Variants of an antibody Fv against a tautomerase-like protein

The starting design was an antibody Fv, modelled against a 4-oxalocrotonate tautomerase-like domain-containing protein from Pseudomonadota. It sat across helices and neighbouring loops, with its heavy chain providing most of the interface. Every structure and binding outcome here was computed rather than measured.

Target sequence: MPIINISVTGQPEPELSAKVAAKVSDLTQSHLRKDPSVTAVVVSYVDPRHWFAGGKSLASQQASSFWLDIKVVDGTNTKQELGAYIEAIFASFEDILGTVHPESYVLVHEVPAAAYGYGGKTQEFRYISGRLAVT

Starting design: VH: QITLKESGPTLVKPTQTLTLTCTFSGFSLSAGADIVSWIRQPPGKALEWLALIDNEDKKENNPSLKSRLTVTKDTSKNQVVLTMTNMDPVDTATYYCARNIFENYLHYWGQGTLVTVSS VL: DIQMTQSPSSLSTSVGDRVTITCRASQGISKELAWYQQKPGKAPKLLIYEASTLRSGVASRFSGSGSGTDFTFTISSLQPEDVATYFCQQAKEIPPTFGQGTKLEIK

The predicted pose of the binder on its target:
């Protein structure tokens, strides 16, 4: 059920978007135990002249960067899982893009289950419905 | 409509230095996370990867060619330049520049330029 | 360097036939393998990456499989426009290395 927004320096490249989306979905499954079939990934491209790190544009630094913002239900992942995820995401972007700026960020938002949902249902509703179906 | 085009001499004498230029159209090198690679193909033989330069000017060269290779990027001219020293007839090949969109895959290629090394 | 050994070196077959080309790496490369098509006088064209992922716009008759050291490229039903030389390439480490190629012809 995660919502993942990814910003990458450069110009739109559908093949790169597909590669990034696939890799991030895989890592979100393996490290955070989230189902890829309900993981949403949006990839956006930002001109490096409009992206600043340390007060200088990435264009002036001849540098690439990424920024990953993920939303997950609060209380569903441990600090150890989140730490491993953050490390794996950064390493994967280095593999995919080559050298990236060290100030490339991964931000995990832990959101209350009642305030988060897809398909018109909250995650709290889906949790309760799943428990009722088993019992 | 991103394209790559190799340019440079088609004939080089042994011991001379080869300089090839890859010119990008429809894309700015200053705007991208692209990696540019150089590859060669001797007539009728396998492809051989030569070198790359990444978005932060980090360079990797094929170890078998040691310090013969230099790759530089000129973002103001939208160009990547390969320099190969001490040319020998065995270096006769078609030379390509290519874009890696991600990892070590060669997604887009220039048309290639044949360089003949002979006296 | 990782050596790539490709088989066969040439193949002549009929339109509609199934074509199989194999590639072996000298050490494990997981699924980090590409297949290229090169027509005479042209640059190579990337068809498949990550052993089995078809590039956008590549016909569905092309496929790839394998992991580790042994990889297979398949054309399910050969078409006249598929006449070319085909190369594998390992993408695991620098320098990337290529197979010697398979020349495919129609008899």
């Amino acid at each position: 059920m995660p919502i993942i927004n990814i910003s990458v320096t450069g110009q739109p490249e559908p093949e790169l978007s597909a590669k990034v989306a696939a890799k991030v979905s895989d890592l979100t499954q393996s490290h955070l135990r989230k189902d890829p079939s309900v993981t949403a990934v949006v990839v956006s491209y930002v001109d490096p002249r409009h992206w600043f790190a340390g007060g200088k544009s990435l264009a002036s630094q001849q540098a690439s960067s990424f920024w990953l913002d993920i939303k997950v239900v609060d209380g569903t992942n441990t600090k150890q899982e989140l730490g491993a995820y953050i490390e794996a995401i950064f390493a994967s972007f280095e593999d995919i893009l080559g050298t990236v700026h060290p100030e490339s960020y991964v931000l995990v938002h832990e959101v209350p289950a009642a305030a988060y949902g897809y398909g018109g249902k909250t995650q709290e509703f889906r949790y309760i419905s799943g428990r009722l179906a088993v019992t | 409509q991103i394209t790559l085009k190799e340019s440079g001499p088609t004939l080089v004498k042994p011991t001379q230095t080869l300089t090839l230029t890859c010119t990008f159209s429809g894309f700015s090198l200053s705007a991208g996370a692209d990696i540019v690679s150089w590859i060669r193909q001797p007539p009728g033989k396998a492809l051989e990867w030569l070198a790359l330069i990444d978005n932060e000017d980090k360079k990797e060269n094929n170890p078998s060619l040691k310090s013969r290779l230099t790759v530089t990027k000129d973002t103001s001219k939208n160009q990547v330049v390969l320099t190969m020293t001490n040319m020998d007839p065995v270096d006769t090949a078609t030379y390509y520049c290519a874009r890696n969109i991600f990892e070590n895959y060669l997604h887009y290629w220039g048309q290639g330029t044949l360089v003949t090394v002979s006296s | 360097d990782i050596q790539m050994t490709q088989s066969p070196s040439s193949l002549s077959t009929s339109v509609g036939d199934r074509v199989t080309i194999t590639c072996r790496a000298s050490q494990g490369i997981s699924k980090e393998l590409a297949w290229y098509q090169q027509k005479p006088g042209k640059a190579p064209k990337l068809l498949i990456y990550e052993a089995s992922t078809l590039r956008s716009g590549v016909a569905s008759r092309f496929s790839g499989s394998g992991s580790g050291t042994d990889f297979t490229f398949t054309i399910s039903s050969l078409q006249p426009e598929d006449v070319a030389t085909y190369f594998c390439q390992q993408a695991k480490e620098i320098p990337p290395t290529f197979g010697q190629g398979t020349k495919l012809e129609i008899k």

Binder residues are marked heavy or light, and all others belong to the target. Numbering runs sequentially along each chain.

On the helices, heavy Ile101 and heavy Phe102 of CDR-H3 lay against Leu16, the phenylalanine also reaching Glu15, Lys19 and Ile96. Around them, salt bridges joined heavy Arg99 to Glu13, light Arg55 to Glu15, and both heavy Glu103 and light Glu50 to Lys19. Among the loops, CDR-H1 rested on Gln11, while CDR-H2 met Gln62, Ala63, Ser64 and Thr99. Each trial was built on, and compared with, the best variant so far, called the working design.

1. Heavy D34K outperformed the starting design in silico by a wide margin. The aspartate in CDR-H1 had no stable partner, whereas the lysine lay against Leu97. Some packing on Gln11, Ala63 and Lys19 was lost elsewhere. The longer reach may have helped, as may the change to a positive charge near a partly acidic surface. The swap was kept.

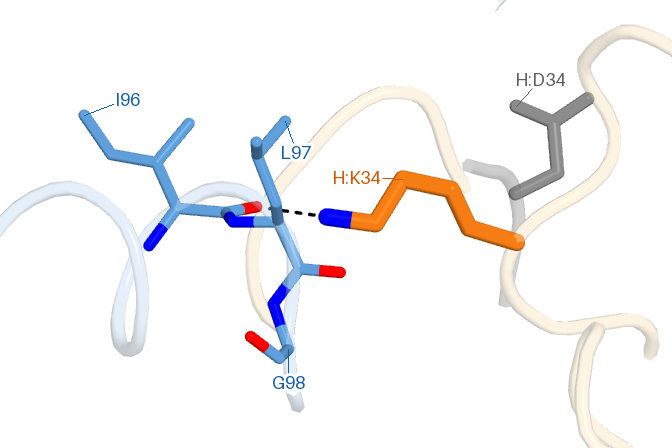
Heavy D34K, with the old side chain in gray, the new one in orange, and target residues Ile96, Leu97 and Gly98 in blue. Each close-up shows one of several predicted models, with close polar atoms joined by dashes; the text follows the consensus of the predictions, so the two can differ.

2. Heavy D54L was predicted to be tolerated, scoring about level with the working design. In CDR-H2, the leucine settled against Gly98 and Thr99, where the aspartate had made no lasting contact. Heavy Lys34 moved from Leu97 to a salt bridge with Glu13, new hydrogen bonds formed nearby, and heavy Glu56 left Thr99. Gains and losses may have cancelled, and the swap was set aside.

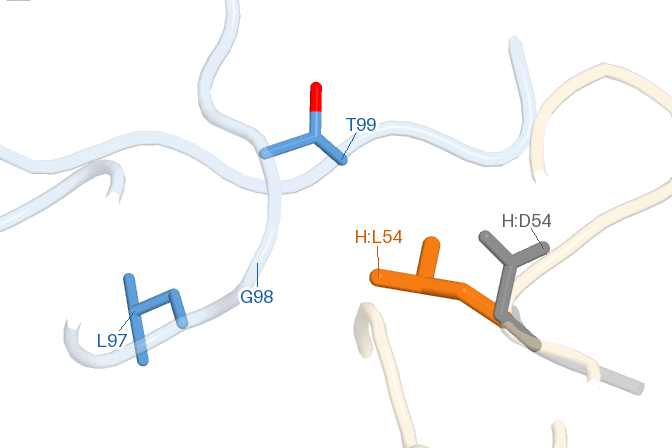
Heavy D54L beside target residues Leu97, Gly98 and Thr99.

3. Light K92Y came out about even in the prediction. Neither lysine nor tyrosine engaged the target steadily from this CDR-L3 position, which probably explains why such different side chains fared alike. The lysine stayed.

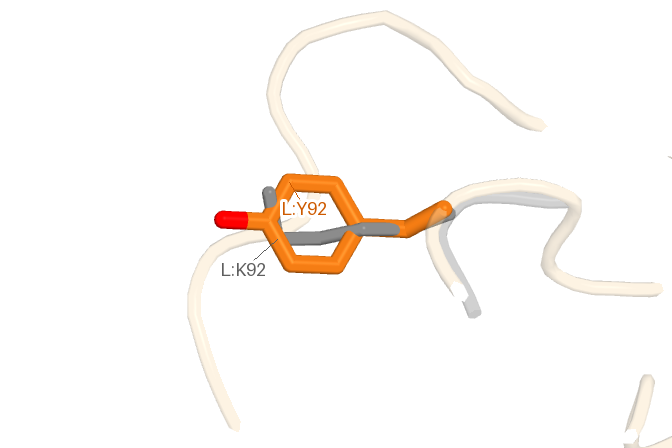
Light K92Y, with no target residue near enough to be drawn.

4. Heavy S30L and heavy D57N together scored above the working design. In CDR-H1, the serine had only grazed Pro48, and the leucine did little more at Pro48 and Ala59. In CDR-H2, the asparagine turned a marginal contact with Gln62 into a hydrogen bond, a natural pairing of amides. Heavy Lys34 also exchanged Leu97 for a salt bridge with Glu13. Neither swap could be credited alone, and both were carried forward.

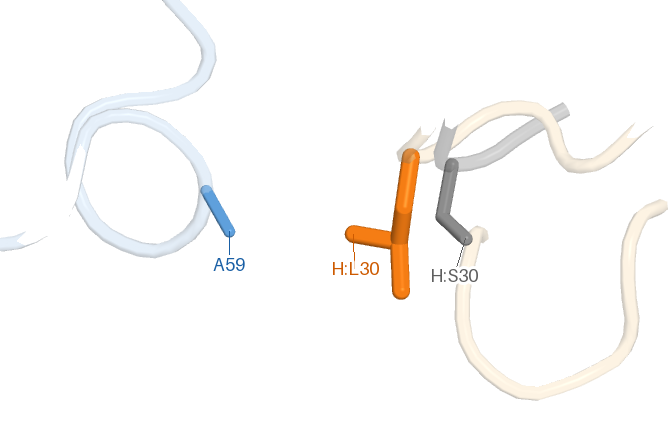
Heavy S30L near target residue Ala59.

5. Heavy E56N was predicted to be advantageous. Both side chains rested on Thr99, but after the swap the CDR-H2 neighbour, heavy Asn55, also packed against Gly98. A shorter, uncharged residue may have let the loop sit more closely. This swap joined the working design.

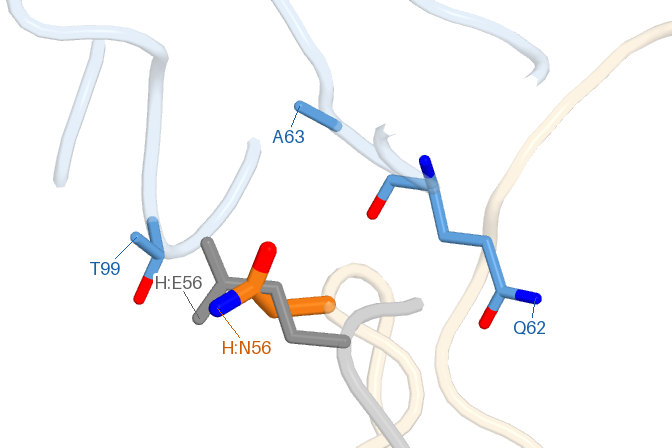
Heavy E56N with target residues Gln62, Ala63 and Thr99.

6. Heavy E103R came out far behind in the prediction. The CDR-H3 glutamate had formed a salt bridge with Lys19 and leaned on Asp95 and Ile96. Arginine kept the backbone hydrogen bond to Ile96 and lay against Asp95 and Gly98, but the bridge was gone. Placing a positive charge near Lys19 was the likely cost, and the glutamate was retained.

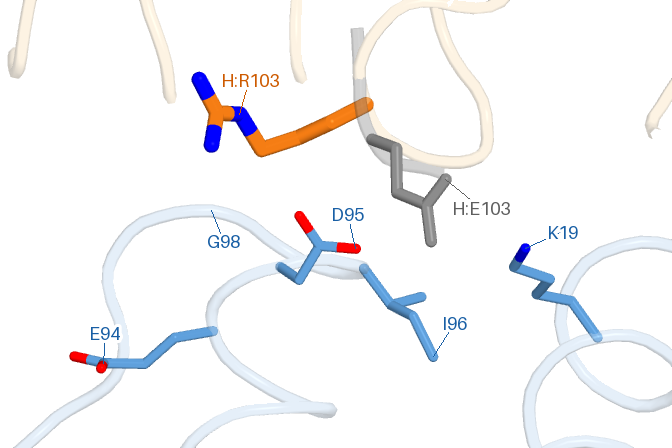
Heavy E103R among target residues Lys19, Glu94, Asp95, Ile96 and Gly98.

7. With heavy N55D, the variant scored far below the working design and was dropped. The asparagine had hydrogen-bonded to Ser64 and to the backbone of Leu97 and Thr99 while resting on Gly98. Aspartate replaced all this with a backbone-to-backbone bond to Ala63. Although similar in shape, its side chain cannot donate hydrogen bonds, which this site appeared to need.

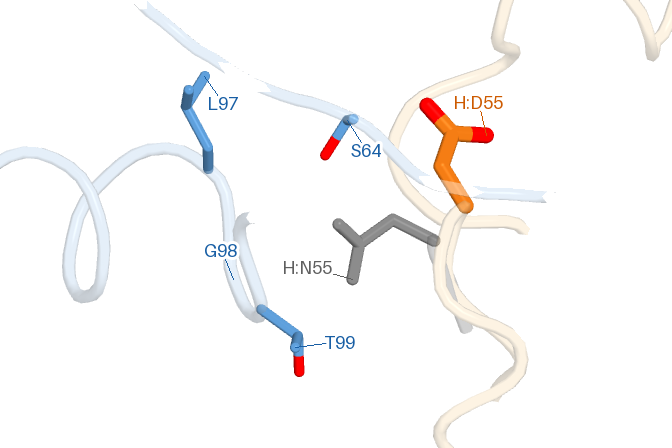
Heavy N55D facing target residues Ser64, Leu97, Gly98 and Thr99.

8. Heavy N55I underperformed in silico and was not kept. Isoleucine lost the asparagine's hydrogen bonds and merely brushed Gln62, Ala63 and Ser64. Packing also lapsed between heavy Asn56 and Thr99 and between heavy Glu103 and Ile96. The setback was smaller than with aspartate, perhaps because isoleucine removed the amide without adding a charge.

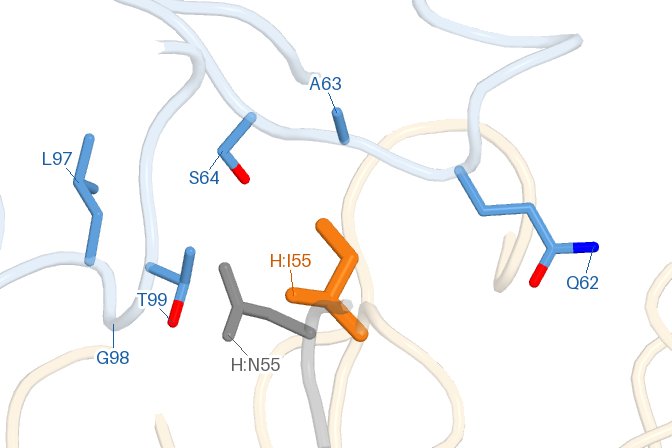
Heavy N55I with target residues Gln62 to Ser64 and Leu97 to Thr99.

9. The pairing of heavy K34Y and heavy N55Y was predicted to be severely damaging. Heavy Tyr34 found no steady partner to replace the salt bridge with Glu13. Heavy Tyr55 lay against Pro48, Gln62 and Ala63, giving up the asparagine's hydrogen bonds, and heavy Asn57 lost its bond to Gln62. Aromatic packing apparently could not replace these polar links, though the blame could not be divided. Both swaps were discarded.

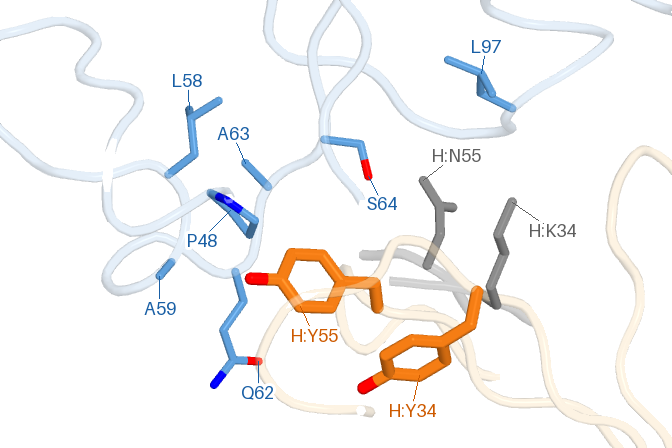
Heavy N55Y and heavy K34Y with target residues including Pro48, Gln62, Ala63, Ser64 and Leu97.

10. Heavy I101M scored far below the working design. Methionine preserved the isoleucine's packing on Glu15 and Leu16 and even reached Glu13, so its own contacts did not explain the fall. Farther off, heavy Asn55 lost its hold on Leu97, Gly98 and Thr99. The compact, branched isoleucine may have helped seat the whole binder, and it remained in place.

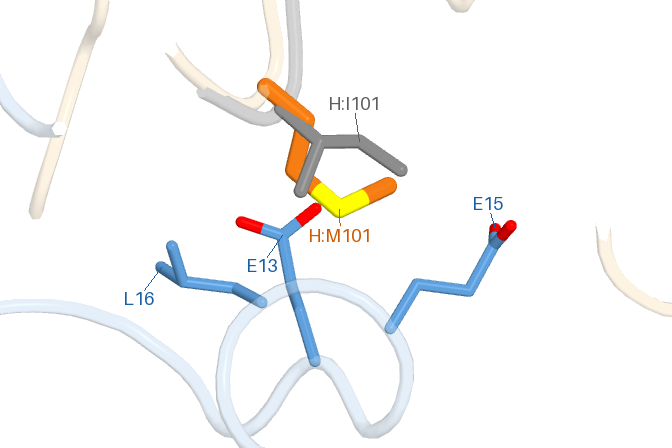
Heavy I101M against target residues Glu13, Glu15 and Leu16.

11. Light R55K underperformed badly in silico and was rejected. The CDR-L2 arginine had both packed against Glu15 and formed a salt bridge with it, while lysine scarcely reached it. Backbone hydrogen bonds from CDR-H1 to Gln11 also disappeared. Positive charge alone seemed insufficient, suggesting a need for arginine's length and broad guanidinium group.

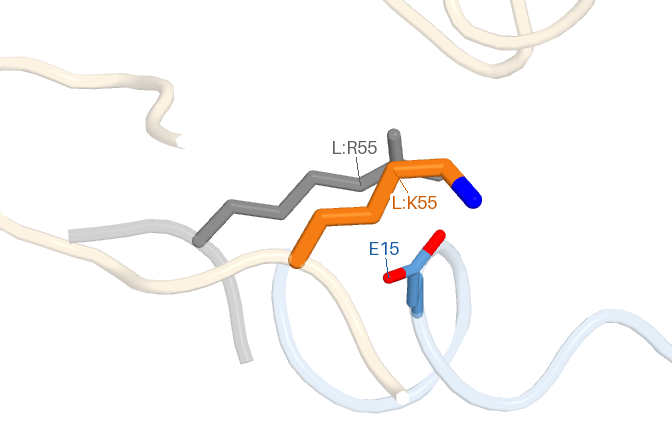
Light R55K next to target residue Glu15.

12. Heavy Y108N came out behind in the prediction, so the tyrosine stayed. It had only skimmed Glu13 and Glu15, and asparagine made no lasting contact. That small local change explained little. Since heavy Gly26 lost its bond to Gln11 and heavy Asn55 loosened from Leu97 and Gly98, the ring may have supported the fit of CDR-H3 indirectly.

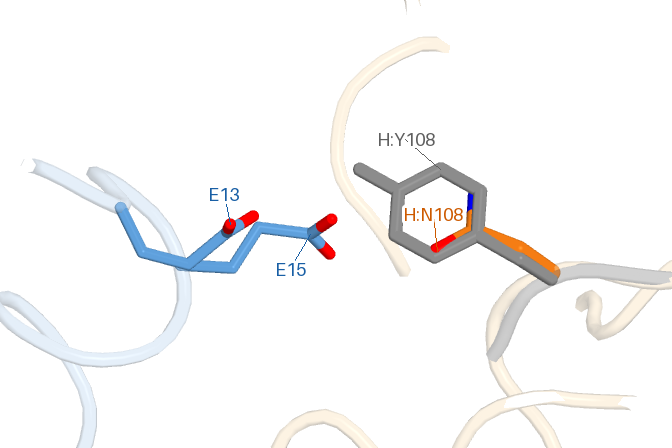
Heavy Y108N with target residues Glu13 and Glu15.

13. Heavy I101E combined with heavy L106G scored far below the working design. The isoleucine had rested on Glu15 and Leu16, while the leucine had no regular target partner. The variant could not be placed reliably on the target, leaving its contacts unknown. Glutamate may have been repelled by Glu13 and Glu15, or glycine may have made CDR-H3 too flexible. Neither swap was adopted.

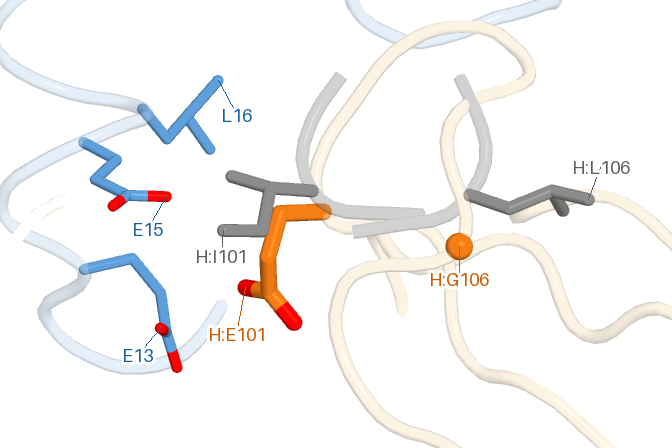
Heavy I101E and heavy L106G with target residues Glu13, Glu15 and Leu16.

14. Light R55A was predicted to be strongly damaging and was left out. Alanine hardly touched Glu15, forfeiting the arginine's salt bridge and packing. Light Ser56 picked up contacts with Glu15, apparently without compensating, and CDR-H1 again lost its backbone bonds to Gln11. Together with the lysine result, this pointed to a specific preference for arginine.

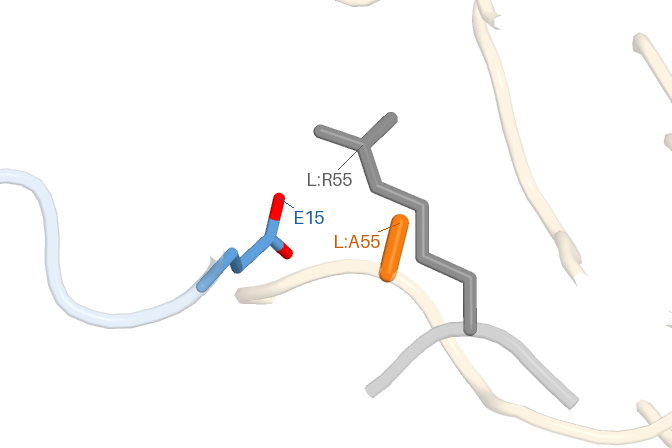
Light R55A beside target residue Glu15.

15. The heavy A33L variant underperformed the working design in silico. Alanine had sat at the fringe of Ser64, and leucine made only glancing contact with Gln62, Ala63 and Ser64. Elsewhere in CDR-H1, heavy Gly26 and heavy Phe27 lost contacts with Gln11 as heavy Ala31 moved against it. The extra bulk may have shifted the loop for little return, and the alanine was kept.

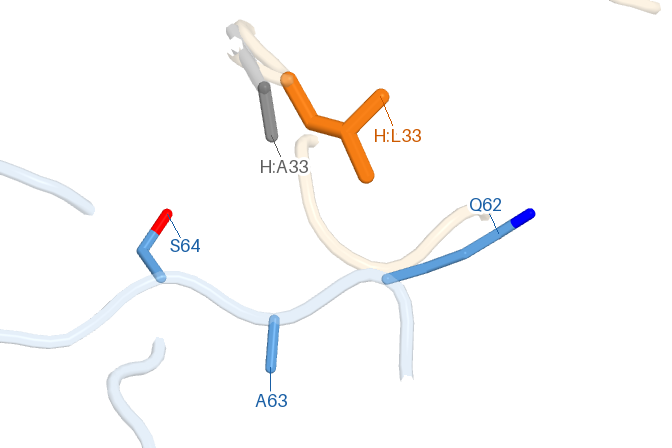
Heavy A33L near target residues Gln62, Ala63 and Ser64.

16. Heavy F102I came out a long way behind in the prediction and was dropped. The phenylalanine had spanned Leu16, Lys19 and Ile96, but with isoleucine the modelled complex was too uncertain for contacts to be read. A smaller, branched side chain plausibly could not cover the surface that the flat ring had covered.

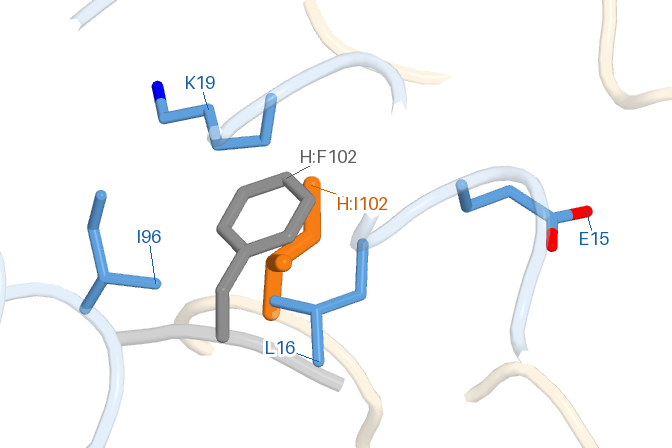
Heavy F102I with target residues Glu15, Leu16, Lys19 and Ile96.

17. Heavy N57Q scored below the working design and was not carried forward. Both amides hydrogen-bonded to Gln62 and packed against it, so the direct contacts offered no explanation. The longer side chain may have nudged the binder, since heavy Asn55 left Gly98 and heavy Gly26 lost its bond to Gln11.

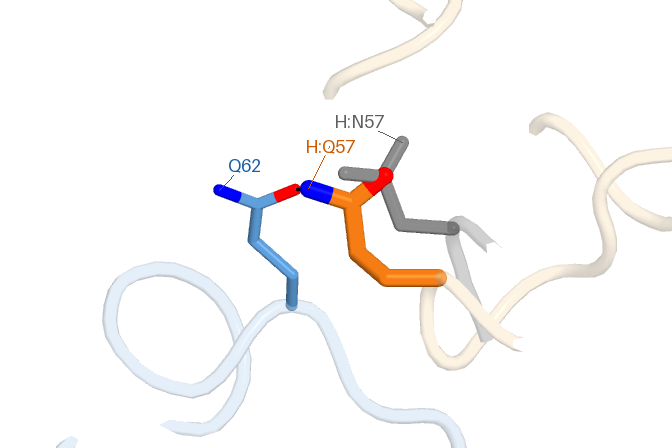
Heavy N57Q alongside target residue Gln62.

The best variant overall was the one from trial 5, carrying heavy S30L, D34K, E56N and D57N. It far outperformed the starting design in silico, and its interface was predicted with confidence.

Final design: VH: QITLKESGPTLVKPTQTLTLTCTFSGFSLLAGAKIVSWIRQPPGKALEWLALIDNNNKKENNPSLKSRLTVTKDTSKNQVVLTMTNMDPVDTATYYCARNIFENYLHYWGQGTLVTVSS VL: DIQMTQSPSSLSTSVGDRVTITCRASQGISKELAWYQQKPGKAPKLLIYEASTLRSGVASRFSGSGSGTDFTFTISSLQPEDVATYFCQQAKEIPPTFGQGTKLEIK

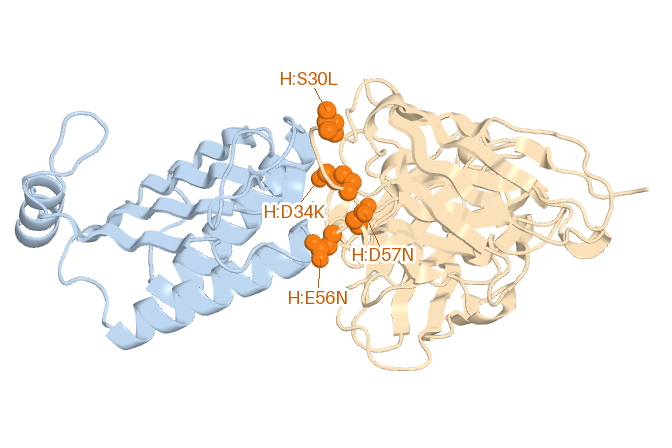
The whole final complex, with the target in pale blue, the binder in pale orange, and side chains that differ from the start as orange spheres.

On the target's helices, the predictions favored hydrophobic side chains of particular shapes: branched heavy Ile101 on Glu15 and Leu16, and aromatic heavy Phe102 across Leu16, Lys19 and Ile96. Around them they favored complementary charges, with heavy Lys34 facing Glu13, light Arg55 facing Glu15, and heavy Glu103 facing Lys19. Heavy Arg99 and light Glu50 shared in these pairings but were never varied.

At the target's loops, they favored short, neutral amides in CDR-H2. Heavy Asn55 linked Ser64 to the backbone of Leu97 and Thr99, heavy Asn56 rested on Thr99, and heavy Asn57 bonded to Gln62. CDR-H1 held Gln11 through backbone bonds and heavy Phe27, while heavy Leu30 lay against Arg49.

The predictions argued against reversing the charge opposite Lys19, removing the amide of heavy Asn55, enlarging heavy Ala33 or shrinking heavy Tyr108. Even conservative swaps at heavy Ile101, heavy Asn57 and light Arg55 lowered predicted binding, suggesting that this target called for matching length and shape as well as matching chemistry.